# Editing a nanobody against a DUF6504 protein

The target is a DUF6504 domain-containing protein from Bacillota, or possibly one domain of it.

Target sequence: MARLVDRPVERLETGPGGGPRRFRALGRSWTVARVVEVWKDTGCWWAGEGEKVFFRLETACGRLVELYRDQEAGKWFIYRVYD

Starting nanobody, numbered sequentially rather than by an antibody scheme: QVQLQESGGGLVQAGGSLRLSCAASGGTSSIKGMAWFRQAPGKAREFAAGIYFRDDSTDYEDSVKGRFTISRDNAKNTMYLQMNSLKPEDTAVYYCAASLLSSPRGRYLPEAYQYWGKGTQVTVSS

The predicted pose of the binder on its target:
């Protein structure tokens, strides 16, 4: 089961390649146990959104989440949370 | 932890060739793919060539296709980049990178790579 959340990440630490390691979102702290997948996708072009880099992450608590980084602004969002 | 060490860089005239090596050590059995990224002065670090270990598939940035060949020697945990017909535009620091990700989807993105070498300079003169 997946919930589309699409909310800001307040604080995030990155590793050597720029991928996420730890972050704060949805009122809690998250630690990345493993990066499962990374991909680039285009936002809504009609709304002026640019490219986004998405991350599918296995977290230390066992939950799977997806984040993205907006390439233009460099801001991070938690996009989806899986049960 | 995986450690990566590049070698083989140097100065070469346009039209010449170089062969880069990247030796991997440590927990290398977890590596699912490797790639070369390059960074020219004042530019972002960009994908040049990659190899995915599951099926030995390779991929190349358009400007190097037909001139560069990536290969590996699994027995020695070493990846190579044969660079032929070198151009001044190929001048950059070349980085070896390794990924633990099973999916090749993001293989062009630096964020898909967890381990990086220190880089080796390649300079192509006119």
């Amino acid at each position: 089961m997946a919930r589309l959340v699409d909310r800001p990440v307040e604080r995030l630490e990155t590793g050597p390649g720029g991928g996420p390691r730890r972050f704060r979102a949805l009122g809690r702290s998250w630690t990345v146990a493993r990066v499962v997948e990374v991909w680039k996708d285009t936002g809504c072009w009609w709304a002026g959104e640019g490219e986004k880099v998405f991350f599918r992450l296995e977290t230390a608590c066992g939950r799977l989440v997806e984040l993205y980084r907006d390439q233009e602004a460099g801001k991070w969002f938690i996009y989806r949370v899986y049960d | 932890q995986v450690q990566l060490q590049e070698s083989g860089g140097g100065l070469v005239q346009a039209g010449g060739s170089l062969r880069l090596s990247c030796a991997a050590s440590g927990g290398t059995s977890s590596i699912k793919g490797m790639a070369w990224f390059r960074q020219a002065p004042g530019k972002a670090r960009e994908f040049a060539a990659g190899i995915y270990f599951r099926d030995d598939s390779t991929d190349y940035e358009d400007s190097v296709k037909g001139r560069f060949t990536i290969s590996r020697d699994n027995a020695k945990n070493t990846m190579y980049l044969q660079m032929n017909s070198l151009k001044p535009e190929d001048t950059a620091v070349y980085y070896c990178a390794a990924s633990l990700l099973s999916s090749p989807r993001g293989r062009y993105l630096p964020e898909a790579y967890q381990y990086w070498g220190k880089g080796t300079q390649v300079t192509v003169s006119s």

Every structure and every outcome here is a computer prediction, not a measurement.

Round 1. The starting design is the first parent, and the edits are R105->I, Y113->K and Q114->N, all in its CDR3 loop. R105 forms a salt bridge with target E37 and rests against W39, while Y113 and Q114 only graze target G17 and P16. Predicted affinity falls sharply, and the variant finds no reliable pose. Isoleucine cannot pair with an acid, which may be part of the cost.

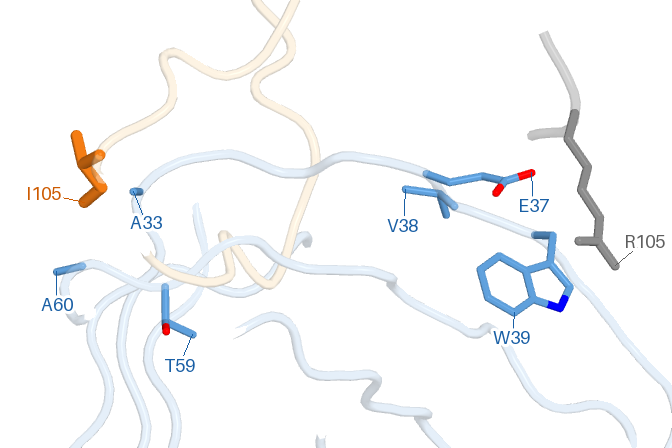
R105->I overlaid on the parent's pose near target E37 and W39, with the old side chain gray, the new one orange and target residues blue. Here and below, any dashes link polar atoms that lie close in one sampled model; a bond that most other predictions lack is treated as absent in the text.

Round 2. The binder takes L101->A and R105->S. L101 lies along the target strand from V35 to V38, and R105 pairs with E37 on that strand. This variant comes out far behind in the prediction, with no dependable placement. Shortening both side chains at once may leave too little holding the strand.

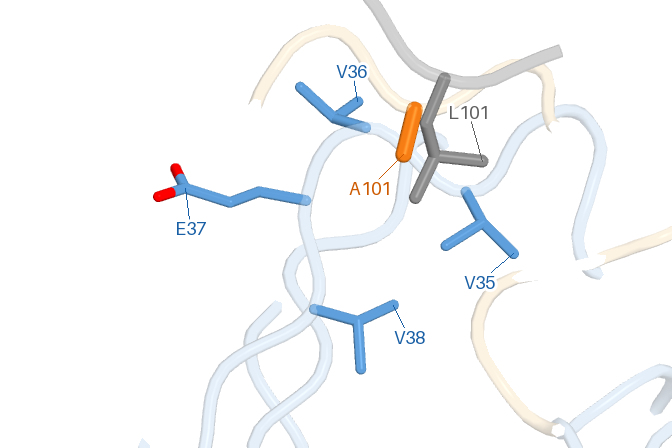
L101->A beside target V35, V36, E37 and V38.

Round 3. Y52->R changes CDR2, and S102->P and P104->S change CDR3. None of the old residues touches the target consistently. Predicted affinity falls steeply, and the pose becomes uncertain. Contacts do not explain this, though proline restricts the backbone, so moving one could reshape the loop.

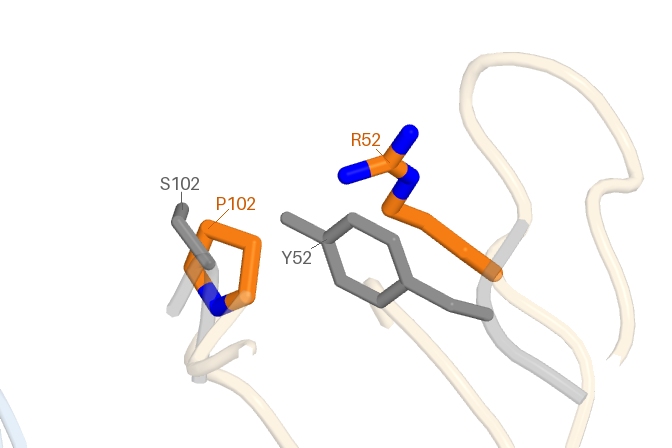
Y52->R and S102->P, with no target residue near enough to draw.

Round 4. Next come R105->Y, G106->A and L109->M. Besides R105's salt bridge, this stretch supplies a backbone hydrogen bond from G106 to target V38, and L109 leans on target W39 and K40. The variant lands far behind in the prediction, without a settled pose. Three neighboring contacts are disturbed together, so none can be singled out.

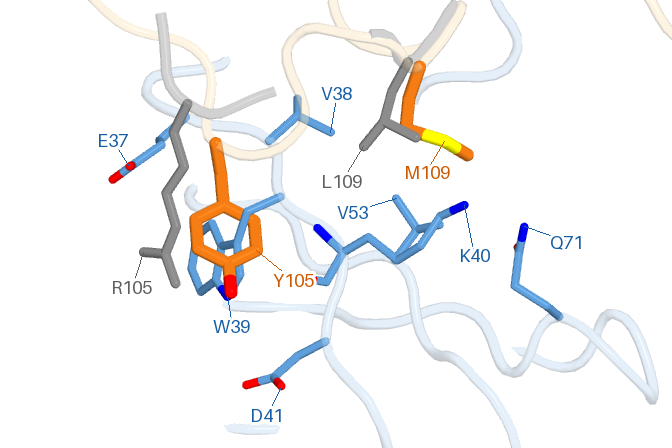
R105->Y and L109->M overlaid on the parent's pose near target E37, W39, K40 and V53.

Round 5. L101->M, R105->F and Y113->F alter the leucine along target V35 to V38, the arginine paired with target E37 and the tyrosine brushing target G17. Predicted affinity falls, though less than in the earlier rounds, and the pose is again unreliable. Methionine and phenylalanine resemble the leucine and tyrosine they replace, which might soften the loss.

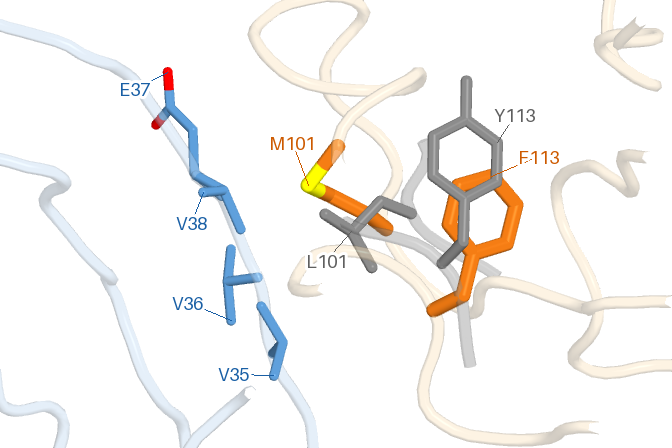
L101->M and Y113->F, with target V35 through V38.

Round 6. The edits are S103->N, L109->Y and Y113->S. S103 hydrogen-bonds to target E37, L109 meets target W39 and K40, and Y113 skims target G17. The prediction puts this variant far behind and cannot place it with confidence. Asparagine can still hydrogen-bond, but it and the tyrosine at 109 may be too large for their spots.

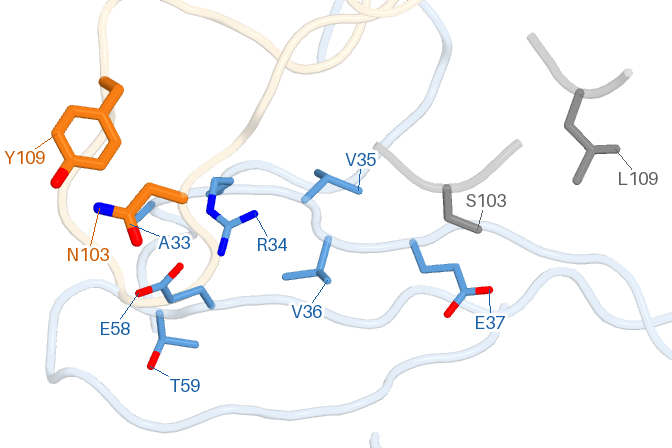
L109->Y and S103->N overlaid on the parent's pose, with target R34 through E37.

Round 7. L101->F and L109->F replace the leucines at either end of the target's V35 to K40 stretch, alongside E111->K. E111 forms a salt bridge with target R69, bonds backbone to backbone with G17, and sits against G18, G19 and F55. Predicted affinity falls a long way, and no clear pose emerges. Lysine would face R69 with a like charge, a plausible penalty.

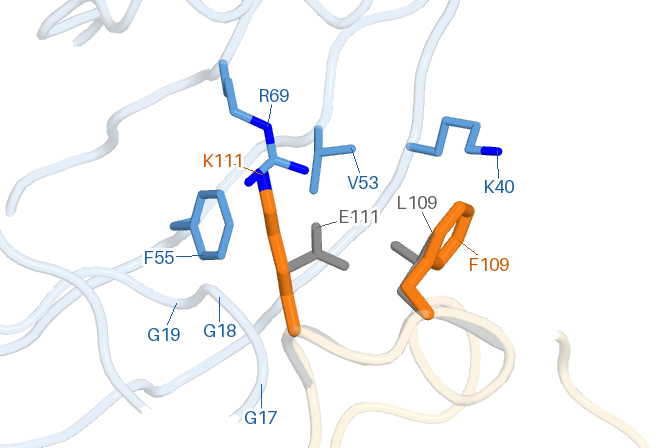
E111->K and L109->F overlaid on the parent's pose near target G17, K40, F55 and R69.

Round 8. L101->I, R105->Y and L109->Y change three binder residues that together cover target V35 through K40. The result is far behind in the prediction, its placement uncertain. The tyrosines may crowd the strand, and neither offers E37 a positive charge.

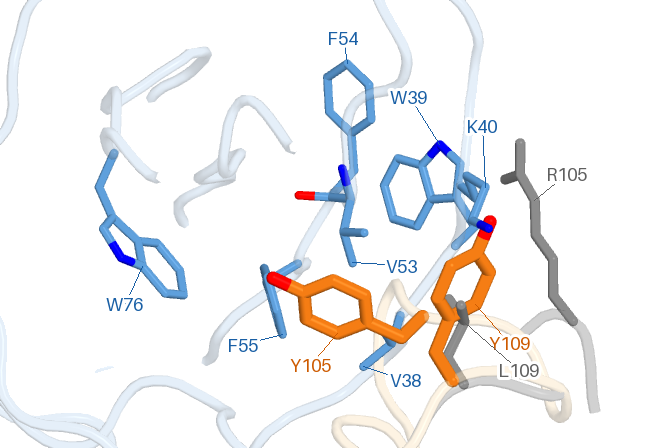
R105->Y and L109->Y overlaid on the parent's pose near target W39, K40, V53 and F55.

Round 9. L101->F puts a ring where leucine lines target V35 to V38, and E111->R replaces the partner of target R69. Predicted affinity falls heavily, leaving no trustworthy pose. Charge repulsion is again a likely factor, but both charge reversals include L101->F, which could contribute too.

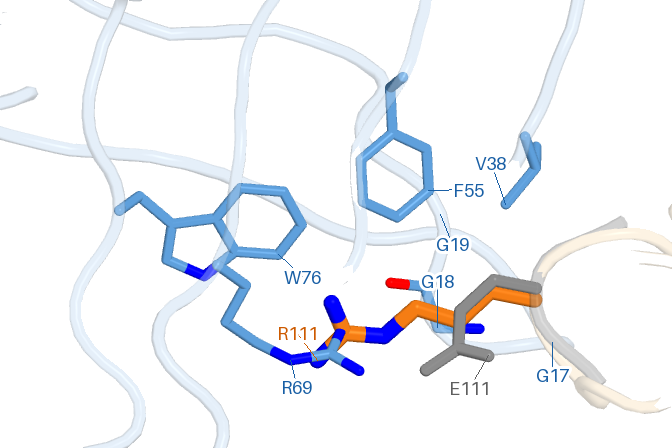
E111->R overlaid on the parent's pose near target G17, F55 and R69.

Round 10. The binder receives R105->G, G106->M and A112->P. R105 engages target E37 and W39, while G106 bonds to the backbone of target V38 and A112 nestles against that same valine. The variant comes out far behind in the prediction and has no definite pose. Gaining a proline and relocating a glycine may distort the loop around V38.

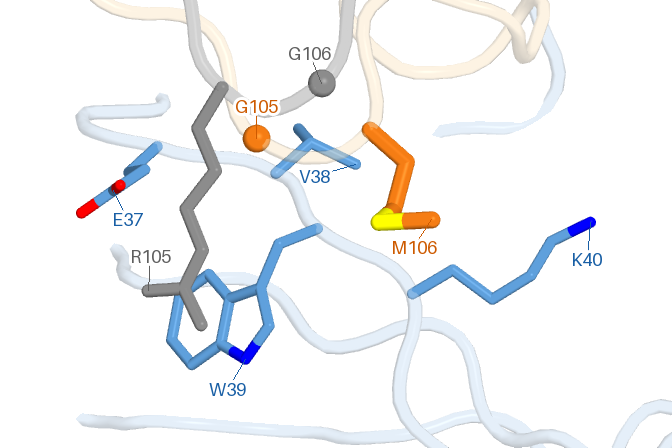
R105->G and G106->M overlaid on the parent's pose near target E37 through K40.

Round 11. L101->I and L109->F alter the leucines lying along the target strand, and G106->E replaces the glycine bonded to target V38. Predicted affinity falls sharply, with the pose unresolved. A glutamate at 106 could be repelled by nearby target E37, or simply lack room.

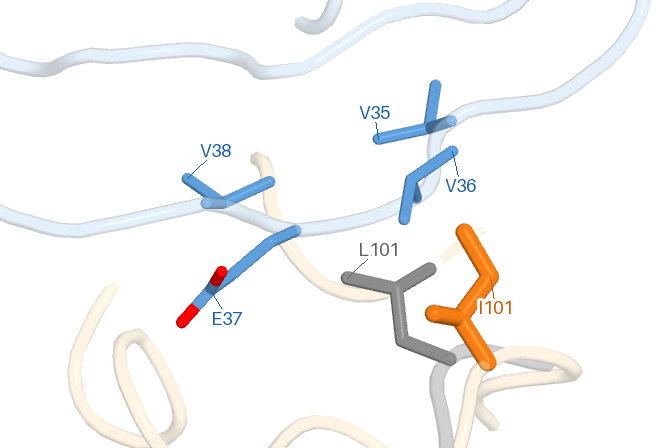
L101->I overlaid on the parent's pose beside target V35 through V38.

Round 12. L101->Q, S103->M and R105->Y all change binder residues that touch target E37. This combination ends far behind in the prediction, without a convincing placement. It removes both the side-chain hydrogen bond and the salt bridge to E37, apparently with nothing to compensate.

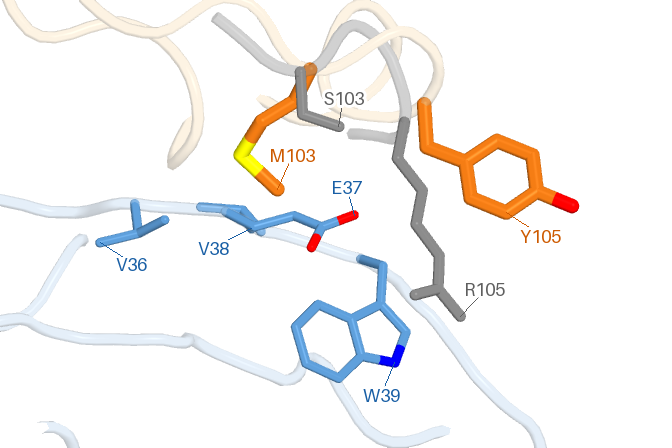
R105->Y and S103->M overlaid on the parent's pose near target V36 through W39.

Round 13. R105->F and E111->M replace the partners of target E37 and R69, and Q114->A trims a residue that grazes target P16. Predicted affinity falls steeply, and the pose is unreliable. Neither salt bridge can form, so keeping hydrophobic bulk at these positions seems insufficient.

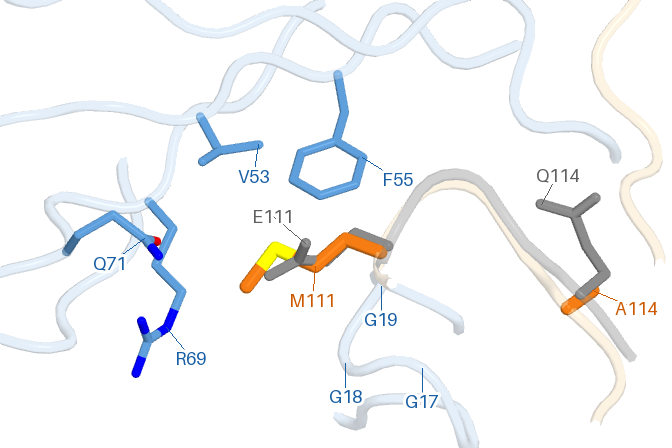
E111->M and Q114->A, with target G17, F55, R69 and Q71.

Round 14. L100->E, L101->A and S102->I rewrite three consecutive binder positions. Only L101, along target V35 to V38, has steady contacts. The variant comes out ahead in the prediction and becomes the parent. E100 now brushes target A33 to V35, A101 rests on V36, and I102 skims V36 and E37. Binder S103 trades its hydrogen bond to E37 for one to the V38 backbone, and E111 loses touch with target G19. L101->A also appears in round 2, so its context seems to matter: a small residue here may let its new neighbors approach the strand, with E100 near the positive R34.

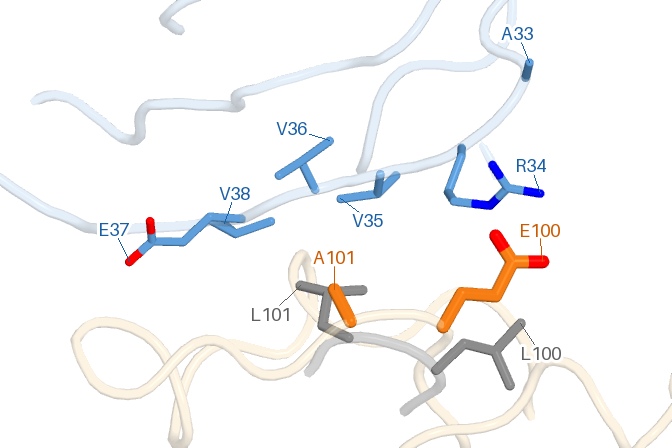
L101->A and L100->E beside target A33 through V38.

Round 15. G106->A changes the glycine bonded to the backbone of target V38, and R107->W replaces a residue with no steady target contact. Predicted affinity rises, and both edits are carried forward. A106 only lightly meets target V38 and W39, and W107 makes no lasting contact. Elsewhere, E100 settles against target R34, and A101 against V35 and E37. S103 loses its bond to V38, and R105 lets go of E37 and W39. The loop appears to have reseated itself, through either edit or both, so that the R105 salt bridge is dispensable.

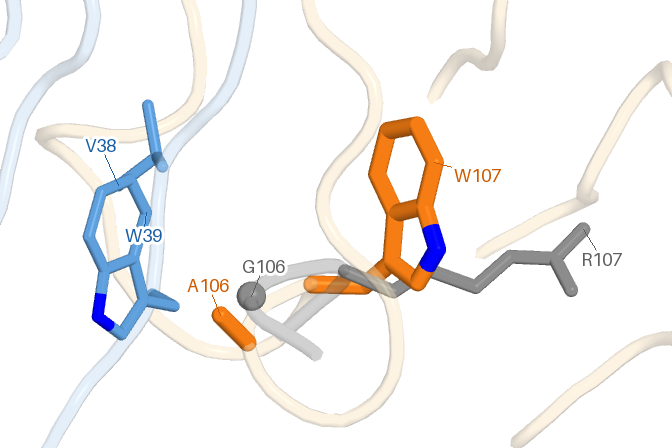
G106->A and R107->W, with target V38 and W39.

Round 16. The edits are A101->W, S103->W and Q114->L. In this parent, A101 sits against target V35 and E37, S103 brushes V38, and Q114 touches V35 and R21, with a backbone hydrogen bond to the latter. The variant drops far behind in the prediction and loses a dependable pose. Two tryptophans probably cannot fit where small residues lie so close to the strand.

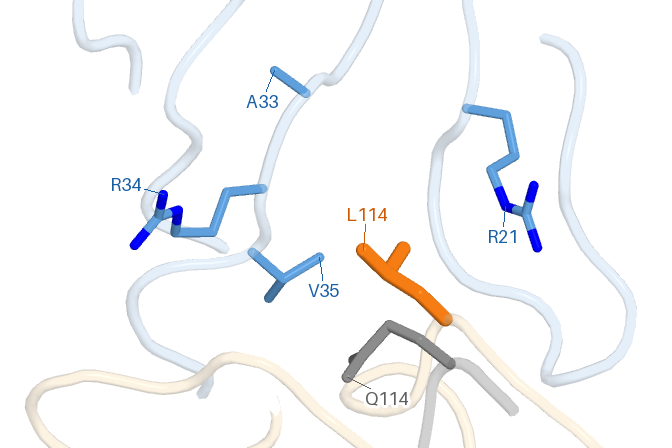
Q114->L near target R21, R34 and V35.

Round 17. A101->L restores the original leucine against target V35 and E37, together with I102->T and W107->A. I102 now bonds backbone to backbone with target V36 and V38, while W107 has no steady contact. Predicted affinity falls sharply, with no reliable pose. Leucine, which suits the starting arrangement, may no longer fit the reseated loop. Threonine could in principle keep the backbone bonds, and W107 might matter for loop shape, so the cause stays open.

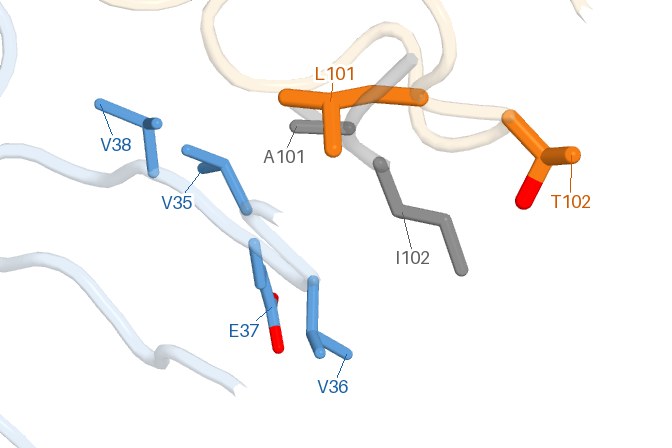
A101->L and I102->T beside target V35 through V38.

Round 18. P104->S, R105->S and Y108->R replace binder residues that have no steady target contact in this parent. The variant comes out ahead in the prediction, and the edits are kept. S105 hydrogen-bonds to the backbone of target K40, S104 grazes V38, and R108 makes no consistent contact. Binder I102, A106 and L109 gain packing against target E37, W39 and K40, respectively. P104->S and R105->S both appear in earlier losing variants. Here there is no salt bridge at 105 to forfeit, and removing the proline may help the loop follow the strand.

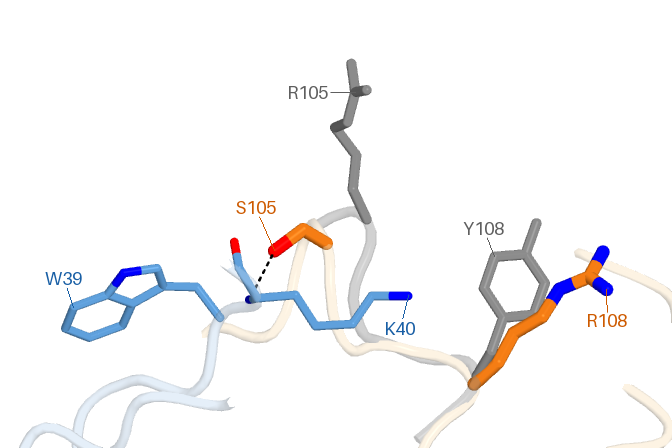
R105->S and Y108->R, with target W39 and K40.

The best design overall is the round 18 variant, which also carries the edits of rounds 14 and 15. It is far ahead of the start in the prediction, with a confidently modelled interface.

Final sequence: QVQLQESGGGLVQAGGSLRLSCAASGGTSSIKGMAWFRQAPGKAREFAAGIYFRDDSTDYEDSVKGRFTISRDNAKNTMYLQMNSLKPEDTAVYYCAASEAISSSAWRLPEAYQYWGKGTQVTVSS

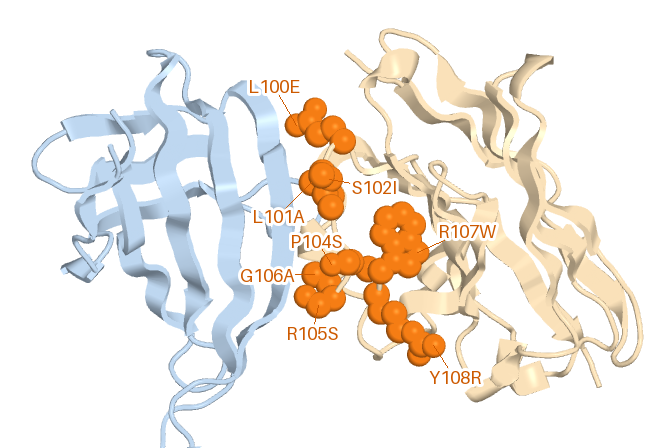
The final complex, with the target pale blue, the binder pale orange and side chains that differ from the start as orange spheres.

The predictions favor a CDR3 that runs closely along target R34 to K40. On the binder, that means glutamate at 100 against R34 and hydrogen-bonded to the V35 backbone, and a small alanine at 101. Isoleucine at 102, a residue well suited to strands, pairs its backbone with V36 and V38. Serine at 105 bonds to the K40 backbone, alanines at 106 and 112 fit against V38, and leucine at 109 meets K40 and V53.

The predictions also favor keeping a second anchor. Binder E111 pairs with target R69 and bonds to the G17 backbone, while P110 and the framework residues R45 and W116 hold the target's P16 and G17 loop.

They disfavor variants with aromatic bulk at 101, 103 or 109, long side chains at 106, or a positive or neutral replacement for E111. Since every edit arrives with others, these are preferences about combinations: small residues at 101, 105 and 106 are favored here only alongside the other changes to the loop.